Client: What surface of the target does this binder cover?

Consultant: Mostly loops, on an Apple domain-containing protein from the hookworm Ancylostoma ceylanicum. The binder is a 63-residue minibinder. All structures and outcomes here are computed, and none is measured.

Client: The target sequence is: MGEVSPFGECFGSYRPVFMRVRGSLQDSSGAGSKIKANMPTCAANCRRNVDPSVDAPYPCRGFNFRPGKNPECELLMMRNDTENSTIMESQQLSFYFRKSCLRVPPRCAESAFVFDARRGYTLRSTSESRQAYNAEQCADICLAEECRAFAWDDVNGNCRFFNTSRREDLERNVNFTLYENNCLNRELPVGIS

The starting binder is: SLKKFLEKYGGKKSLDQWRASIKVAKSHGWFKREPEKKKKMMLKYVPDKDKKEFIKIFDEIVG

How do they meet?

Consultant: The binder's first helix lies along the target's Ser33 and its loop around Asp51 and Val54. The second covers the target's Phe7, Pro57, Pro59 and Met77. Each trial is compared with the best design so far, which I call the reference.

Client: Is it true that leucine in place of both Gln17 and Ala20, with glutamate in place of Lys23, would leave binding unaffected?

Consultant: No, predicted binding drops. Originally Gln17 rests on the target's Met77, Ala20 on its Phe7 and Pro59, and Lys23 on its Phe7. The variant cannot be placed reliably, and no single substitution can be blamed.

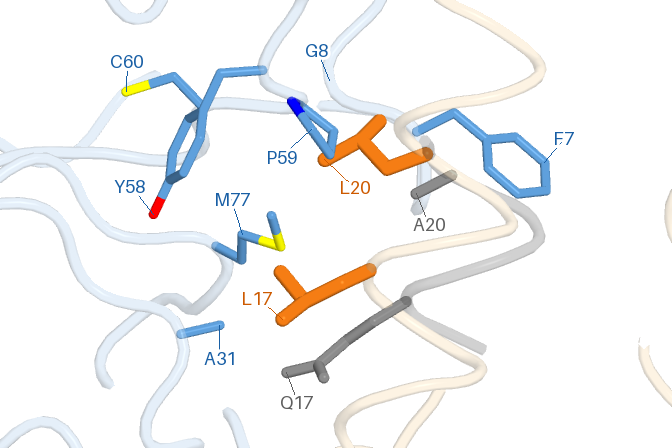
Leucines in place of Gln17 and Ala20, overlaid on the earlier pose near target Phe7, Pro59 and Met77, with old side chains gray, new ones orange and target residues blue. The close-ups each come from a single predicted structure, whose polar contacts are dashed; the text follows the consensus of the predictions, so the two can differ.

Client: Does serine in place of Ala20 make this a better binder?

Consultant: No, a worse one by prediction, with no dependable pose. Alanine's methyl sits against the target's Phe7 and Pro59, and a hydroxyl may lack a hydrogen-bond partner between those nonpolar rings.

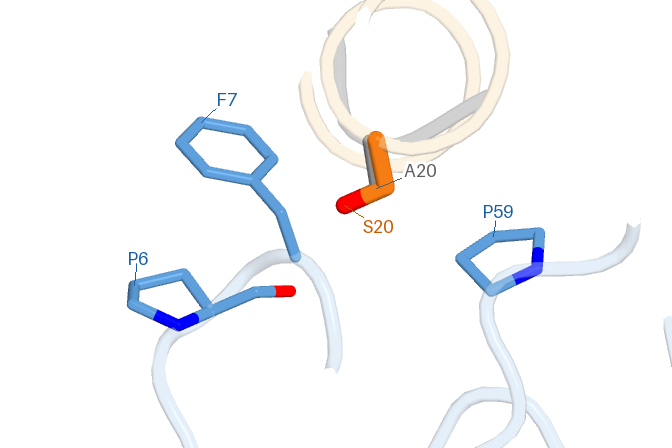
Serine in place of Ala20, overlaid on the earlier pose beside target Pro6, Phe7 and Pro59.

Client: Say whether leucine in place of Lys4 hurts or helps.

Consultant: It is predicted to hurt. Lysine lies against the target's Val54, which leucine might seem to suit, yet the variant's position is uncertain. The contacts don't explain this.

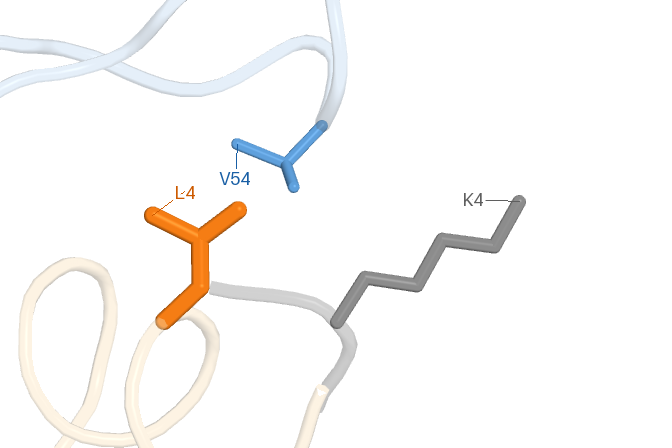
Leucine in place of Lys4, overlaid on the earlier pose beside target Val54.

Client: Would alanine in place of Arg19 be a step backward?

Consultant: Yes, computed binding worsens. Arginine leans on the target's Phe7, and alanine is probably too short to reach that ring, though no trustworthy pose emerges to confirm it.

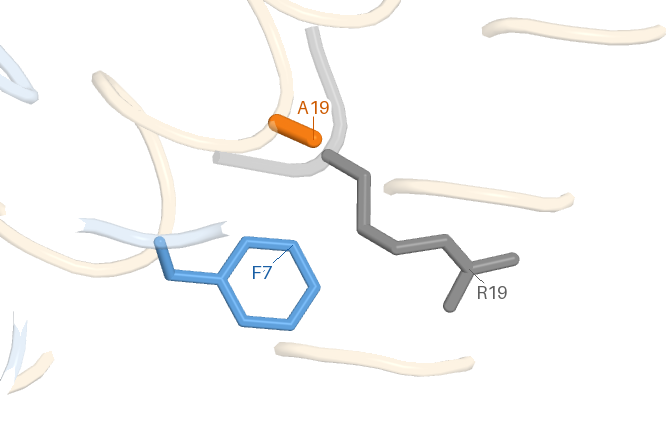
Alanine in place of Arg19, overlaid on the earlier pose beside target Phe7.

Client: Does leucine in place of Ala20, on its own, cost us anything?

Consultant: Yes, predicted binding falls, and the placement is again unreliable. Since polar serine and greasy leucine both do worse, the spot beside the target's Phe7 and Pro59 seems to need something both small and nonpolar.

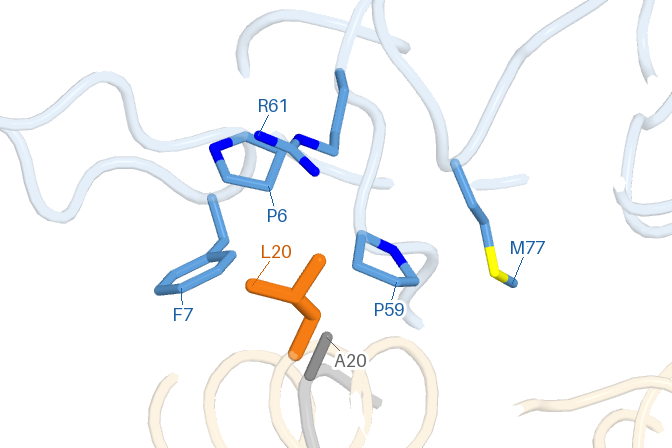
Leucine in place of Ala20, with target Pro6, Phe7, Pro59, Arg61 and Met77.

Client: Would ordering leucine in place of Lys13 give me a better binder?

Consultant: Yes, a far better one is predicted, and it becomes the reference. From the loop between the helices, lysine only grazes the target's Met77, whereas leucine settles against it. Methionine is a natural hydrophobic partner for leucine, which may anchor this region. The binder's Phe5 now reaches Met77 too, Tyr9 meets the target's Ala31, and Lys12 hydrogen-bonds to the target's Gly30 backbone. The gain comes despite Lys8 losing its salt bridge to the target's Asp51.

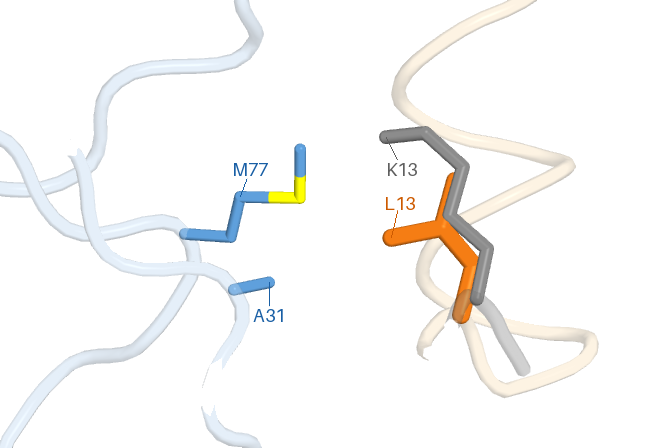
Leucine in place of Lys13, with target Ala31 and Met77.

Client: Is it true that arginine in place of Ala25 would leave binding unaffected?

Consultant: No, predicted binding drops sharply. Alanine sits against the target's Pro57, and the variant finds no convincing pose. A long, charged side chain probably fits badly in such a close, nonpolar contact.

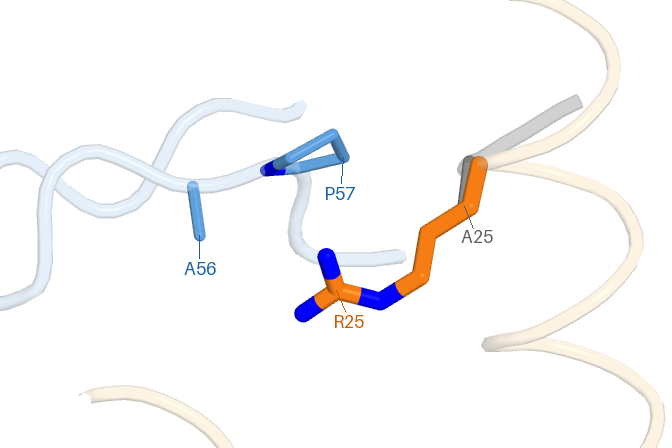
Arginine in place of Ala25, with target Ala56 and Pro57.

Client: Does isoleucine in place of Ala20 improve the binder?

Consultant: No, it is predicted to be much worse. Isoleucine keeps the target's Pro59 but loses its Phe7. The binder's Phe5, Gln17 and Ser21 also part from the target's Val54, Met77 and Pro59, respectively. The branched bulk may prop the helix away from the surface.

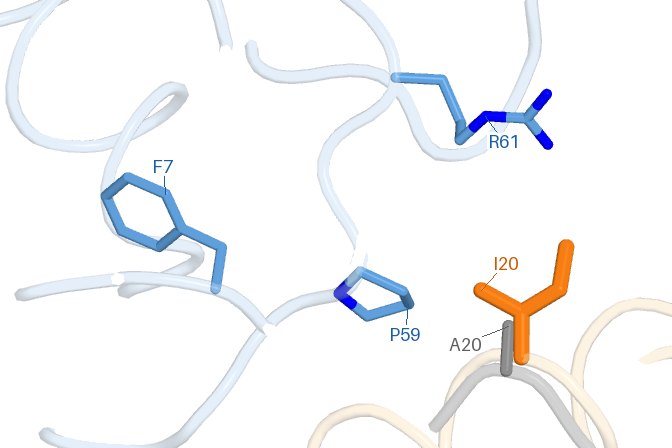
Isoleucine in place of Ala20, with target Phe7, Pro59 and Arg61.

Client: Does isoleucine in place of His28 hurt or help?

Consultant: It hurts predicted binding. In the reference, histidine hydrogen-bonds to the target's Arg48 backbone and touches its Asn49 and Pro57. Isoleucine keeps only Pro57, suggesting that this edge suits a polar ring. The binder's Lys8 regains its salt bridge, but Phe5 leaves the target's Val54 and Met77, and Lys12 loses its hydrogen bond.

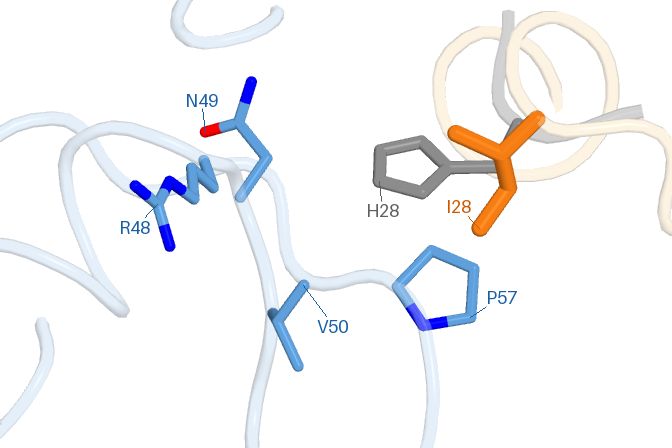
Isoleucine in place of His28, with target Arg48, Asn49, Val50 and Pro57.

Client: Would isoleucine in place of Lys12 be a step backward?

Consultant: No, a predicted step forward, and the new reference. Lysine's hydrogen bond to the target's Gly30 backbone gives way to a nonpolar contact with its Ala31. An exposed hydrogen bond competes with water, so covering this loop of small residues may be worth more.

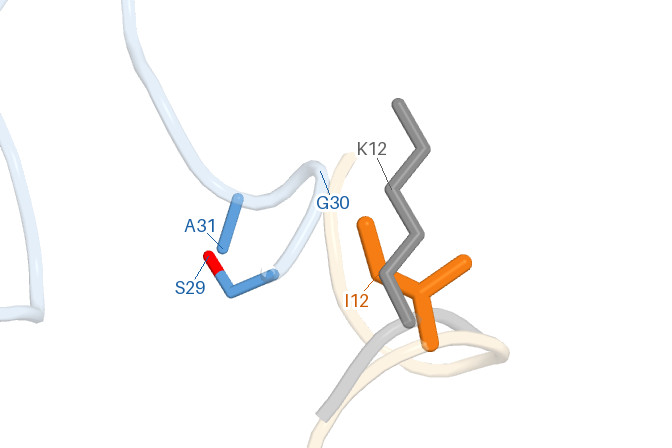
Isoleucine in place of Lys12, with target Ser29, Gly30 and Ala31.

Client: Do valine in place of Phe5, tryptophan in place of Ser21 and isoleucine in place of Lys23 together cost us anything?

Consultant: No, predicted binding improves, and all three enter the reference. Phenylalanine touches the target's Val54, Ala56 and Met77, while valine only brushes Val54 and Ala56. Serine touches the target's Pro59, while tryptophan spans Pro57 and Pro59 and hydrogen-bonds to the Pro57 backbone. Position 23 shifts from the target's Phe7 to its Pro6.

Elsewhere, the binder's Lys8 recovers its salt bridge and Gln17 hydrogen-bonds to the target's Ser29. Ser1 loses its backbone hydrogen bonds to the target's Val54 and Asp55, and Tyr9 its bond to the target's Ser33. Aromatic rings pair well with prolines, but the credit belongs to the set.

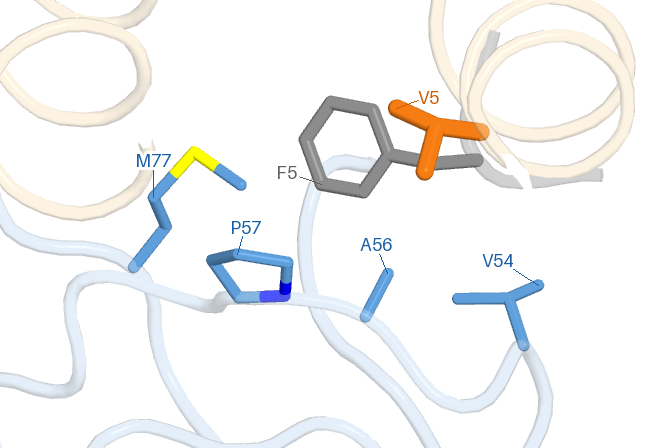
Valine in place of Phe5, with target Val54, Ala56, Pro57 and Met77.

Client: Would ordering valine in place of both Lys4 and Ile12, with glycine in place of Lys8, give me a better binder?

Consultant: No, a far worse one is expected, with no reliable placement. In the reference, both lysines lie against the target's Val54, and Ile12 now rests on its Gly30. Lys8 also hydrogen-bonds to the target's Ser33 and Ser53 and pairs with its Asp51. Glycine offers none of that and tends to loosen helices, though its share of the loss is not isolated.

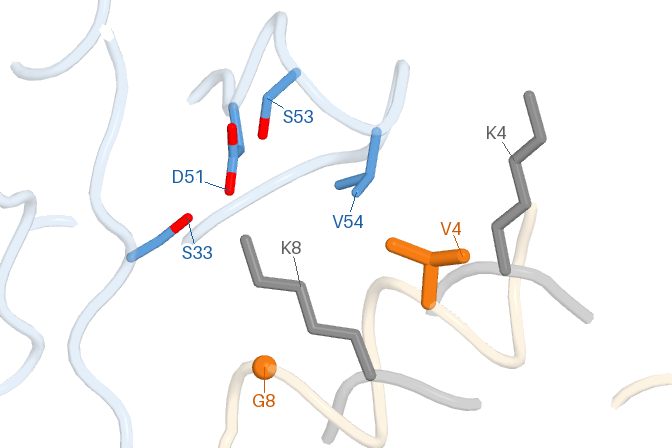
Glycine in place of Lys8 and valine in place of Lys4, with target Ser33, Asp51, Ser53 and Val54.

Client: Is it true that alanine in place of Val5, proline in place of Ala20 and leucine in place of Ala25 would leave binding unaffected?

Consultant: No, predicted binding falls steeply. Ala5 comes closer to the target's Val54, Pro20 adds the target's Pro6 and Phe7 to Pro59, and Leu25 stays on its Pro57. The binder's Ser1 regains its backbone bonds and Val24 reaches the target's Tyr58. However, Lys8 loses its salt bridge, Asp16 leaves the target's Asn80, and Trp21 no longer lies against the target's Pro57. Proline may distort the helix and leucine may crowd it, but their effects can't be separated.

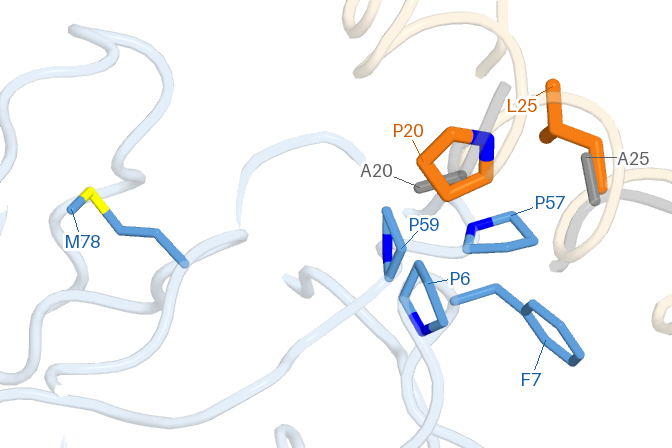
Proline in place of Ala20 and leucine in place of Ala25, with target Pro6, Phe7, Pro57, Pro59 and Met78.

Client: Does glycine in place of Ala25 make a better binder?

Consultant: No, a worse one by prediction. Without the methyl, contact with the target's Pro57 becomes faint, and the binder's Ile12 slips off the target's Gly30. Given the results with larger residues, alanine seems to fill the available space, and it also supports a helix better than glycine.

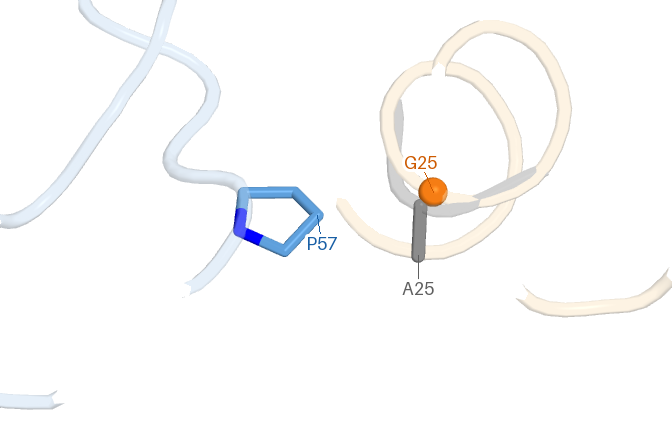
Glycine in place of Ala25, with target Pro57.

Client: Say whether glutamine in place of Asp16 hurts or helps.

Consultant: Neither, in the predictions, so Asp16 stays. Both touch the target's Asn80, and glutamine adds a hydrogen bond to it. That bond may merely replace one to water.

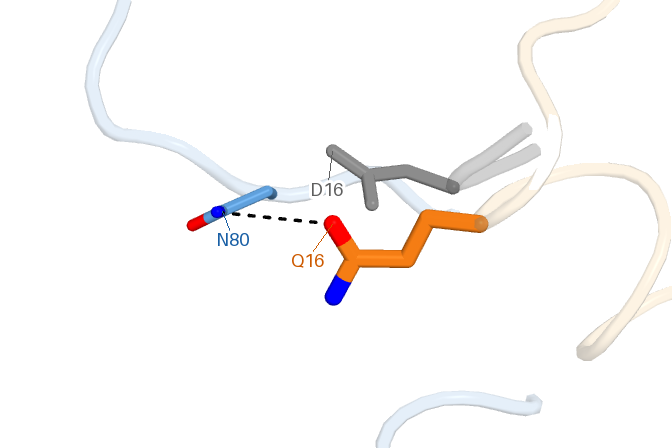
Glutamine in place of Asp16, with target Asn80.

Client: Would phenylalanine in place of Tyr9 be a step backward?

Consultant: No, computed binding more or less stands still, and tyrosine stays. The hydrogen bond to the target's Asp51 disappears, but the ring still meets its Ala31 and Tyr58. The ring thus appears to matter more than the hydroxyl.

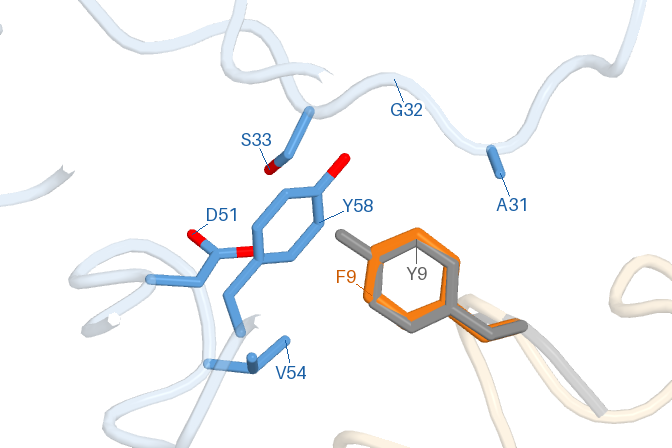
Phenylalanine in place of Tyr9, with target Ala31, Ser33, Asp51 and Tyr58.

Client: Do aspartate in place of Ser1, leucine in place of Ile12 and glutamate in place of Gln17 cost us anything?

Consultant: Yes, predicted binding weakens. Position 1 only skims the target's Val54 and Asp55 either way. Leu12 gives up the target's Gly30 and finds no lasting partner. Glu17 keeps the target's Ser29 and Met77 but loses its Arg79, despite their opposite charges. The binder's Tyr9 regains its bond to the target's Ser33, while Asp16 leaves the target's Asn80. Lost packing or added negative charge could be responsible.

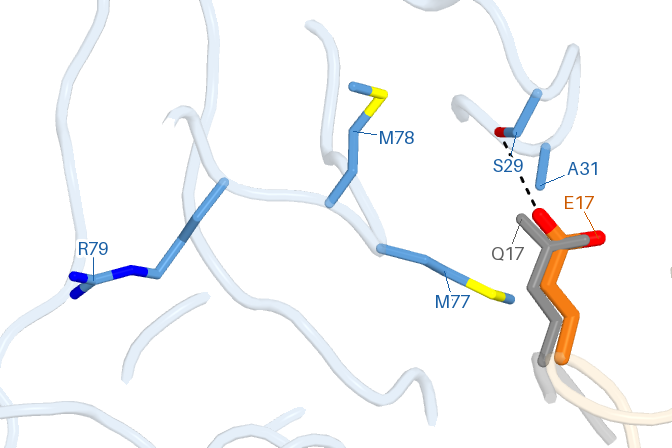
Glutamate in place of Gln17, with target Ser29, Ala31, Met77, Met78 and Arg79.

Client: Would ordering methionine in place of Ile23 give me a better binder?

Consultant: No, a roughly equivalent one is predicted, so isoleucine stays. Methionine trades the target's Pro6 for its Phe7, apparently one nonpolar contact for a comparable one.

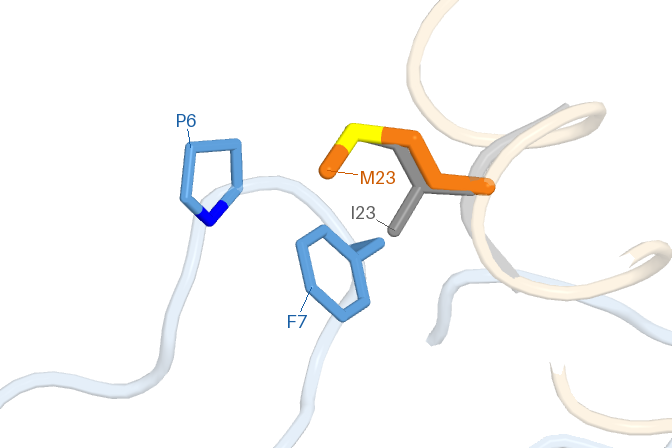
Methionine in place of Ile23, with target Pro6 and Phe7.

Client: Which design comes out best overall?

Consultant: The one carrying Val5, Ile12, Leu13, Trp21 and Ile23. It is predicted to bind far better than the start, and its interface is modelled with confidence. Its sequence is: SLKKVLEKYGGILSLDQWRAWIIVAKSHGWFKREPEKKKKMMLKYVPDKDKKEFIKIFDEIVG

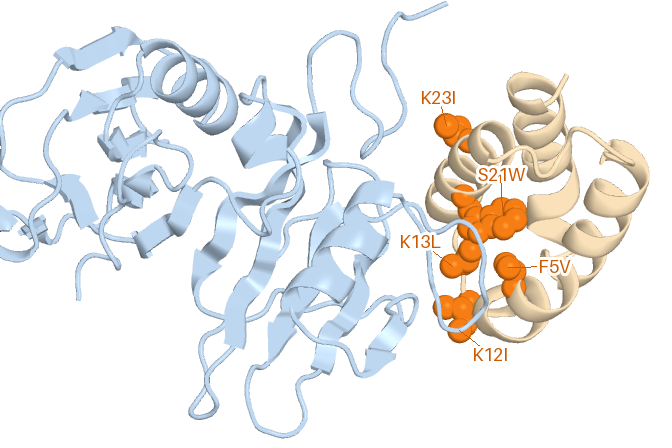
The final complex, with the target pale blue, the binder pale orange and side chains that differ from the start as orange spheres.

Client: So what does this target want from a binder?

Consultant: The predictions favor nonpolar cover for its loops. The clearest gains are leucine at binder position 13, against the target's Met77, and isoleucine at 12, over its Gly30 and Ala31. The target's Pro57 and Pro59 are covered by the binder's Trp21, Val24 and Trp30, although tryptophan at 21 is supported only alongside Val5 and Ile23. Binder positions 20 and 25 favor alanine against those prolines.

Around that core, the predictions favor keeping the binder's Lys4, Arg19 and His28, an aromatic ring at 9 and, less directly, Gln17 and Lys8, which holds the target's Ser33, Asp51 and Ser53. Position 16 accepts aspartate or glutamine, and 23 isoleucine or methionine. Avoid bulk or polarity at 20 and 25, glycine at these helical contacts, and the assumption that a greasier side chain or an extra hydrogen bond always helps.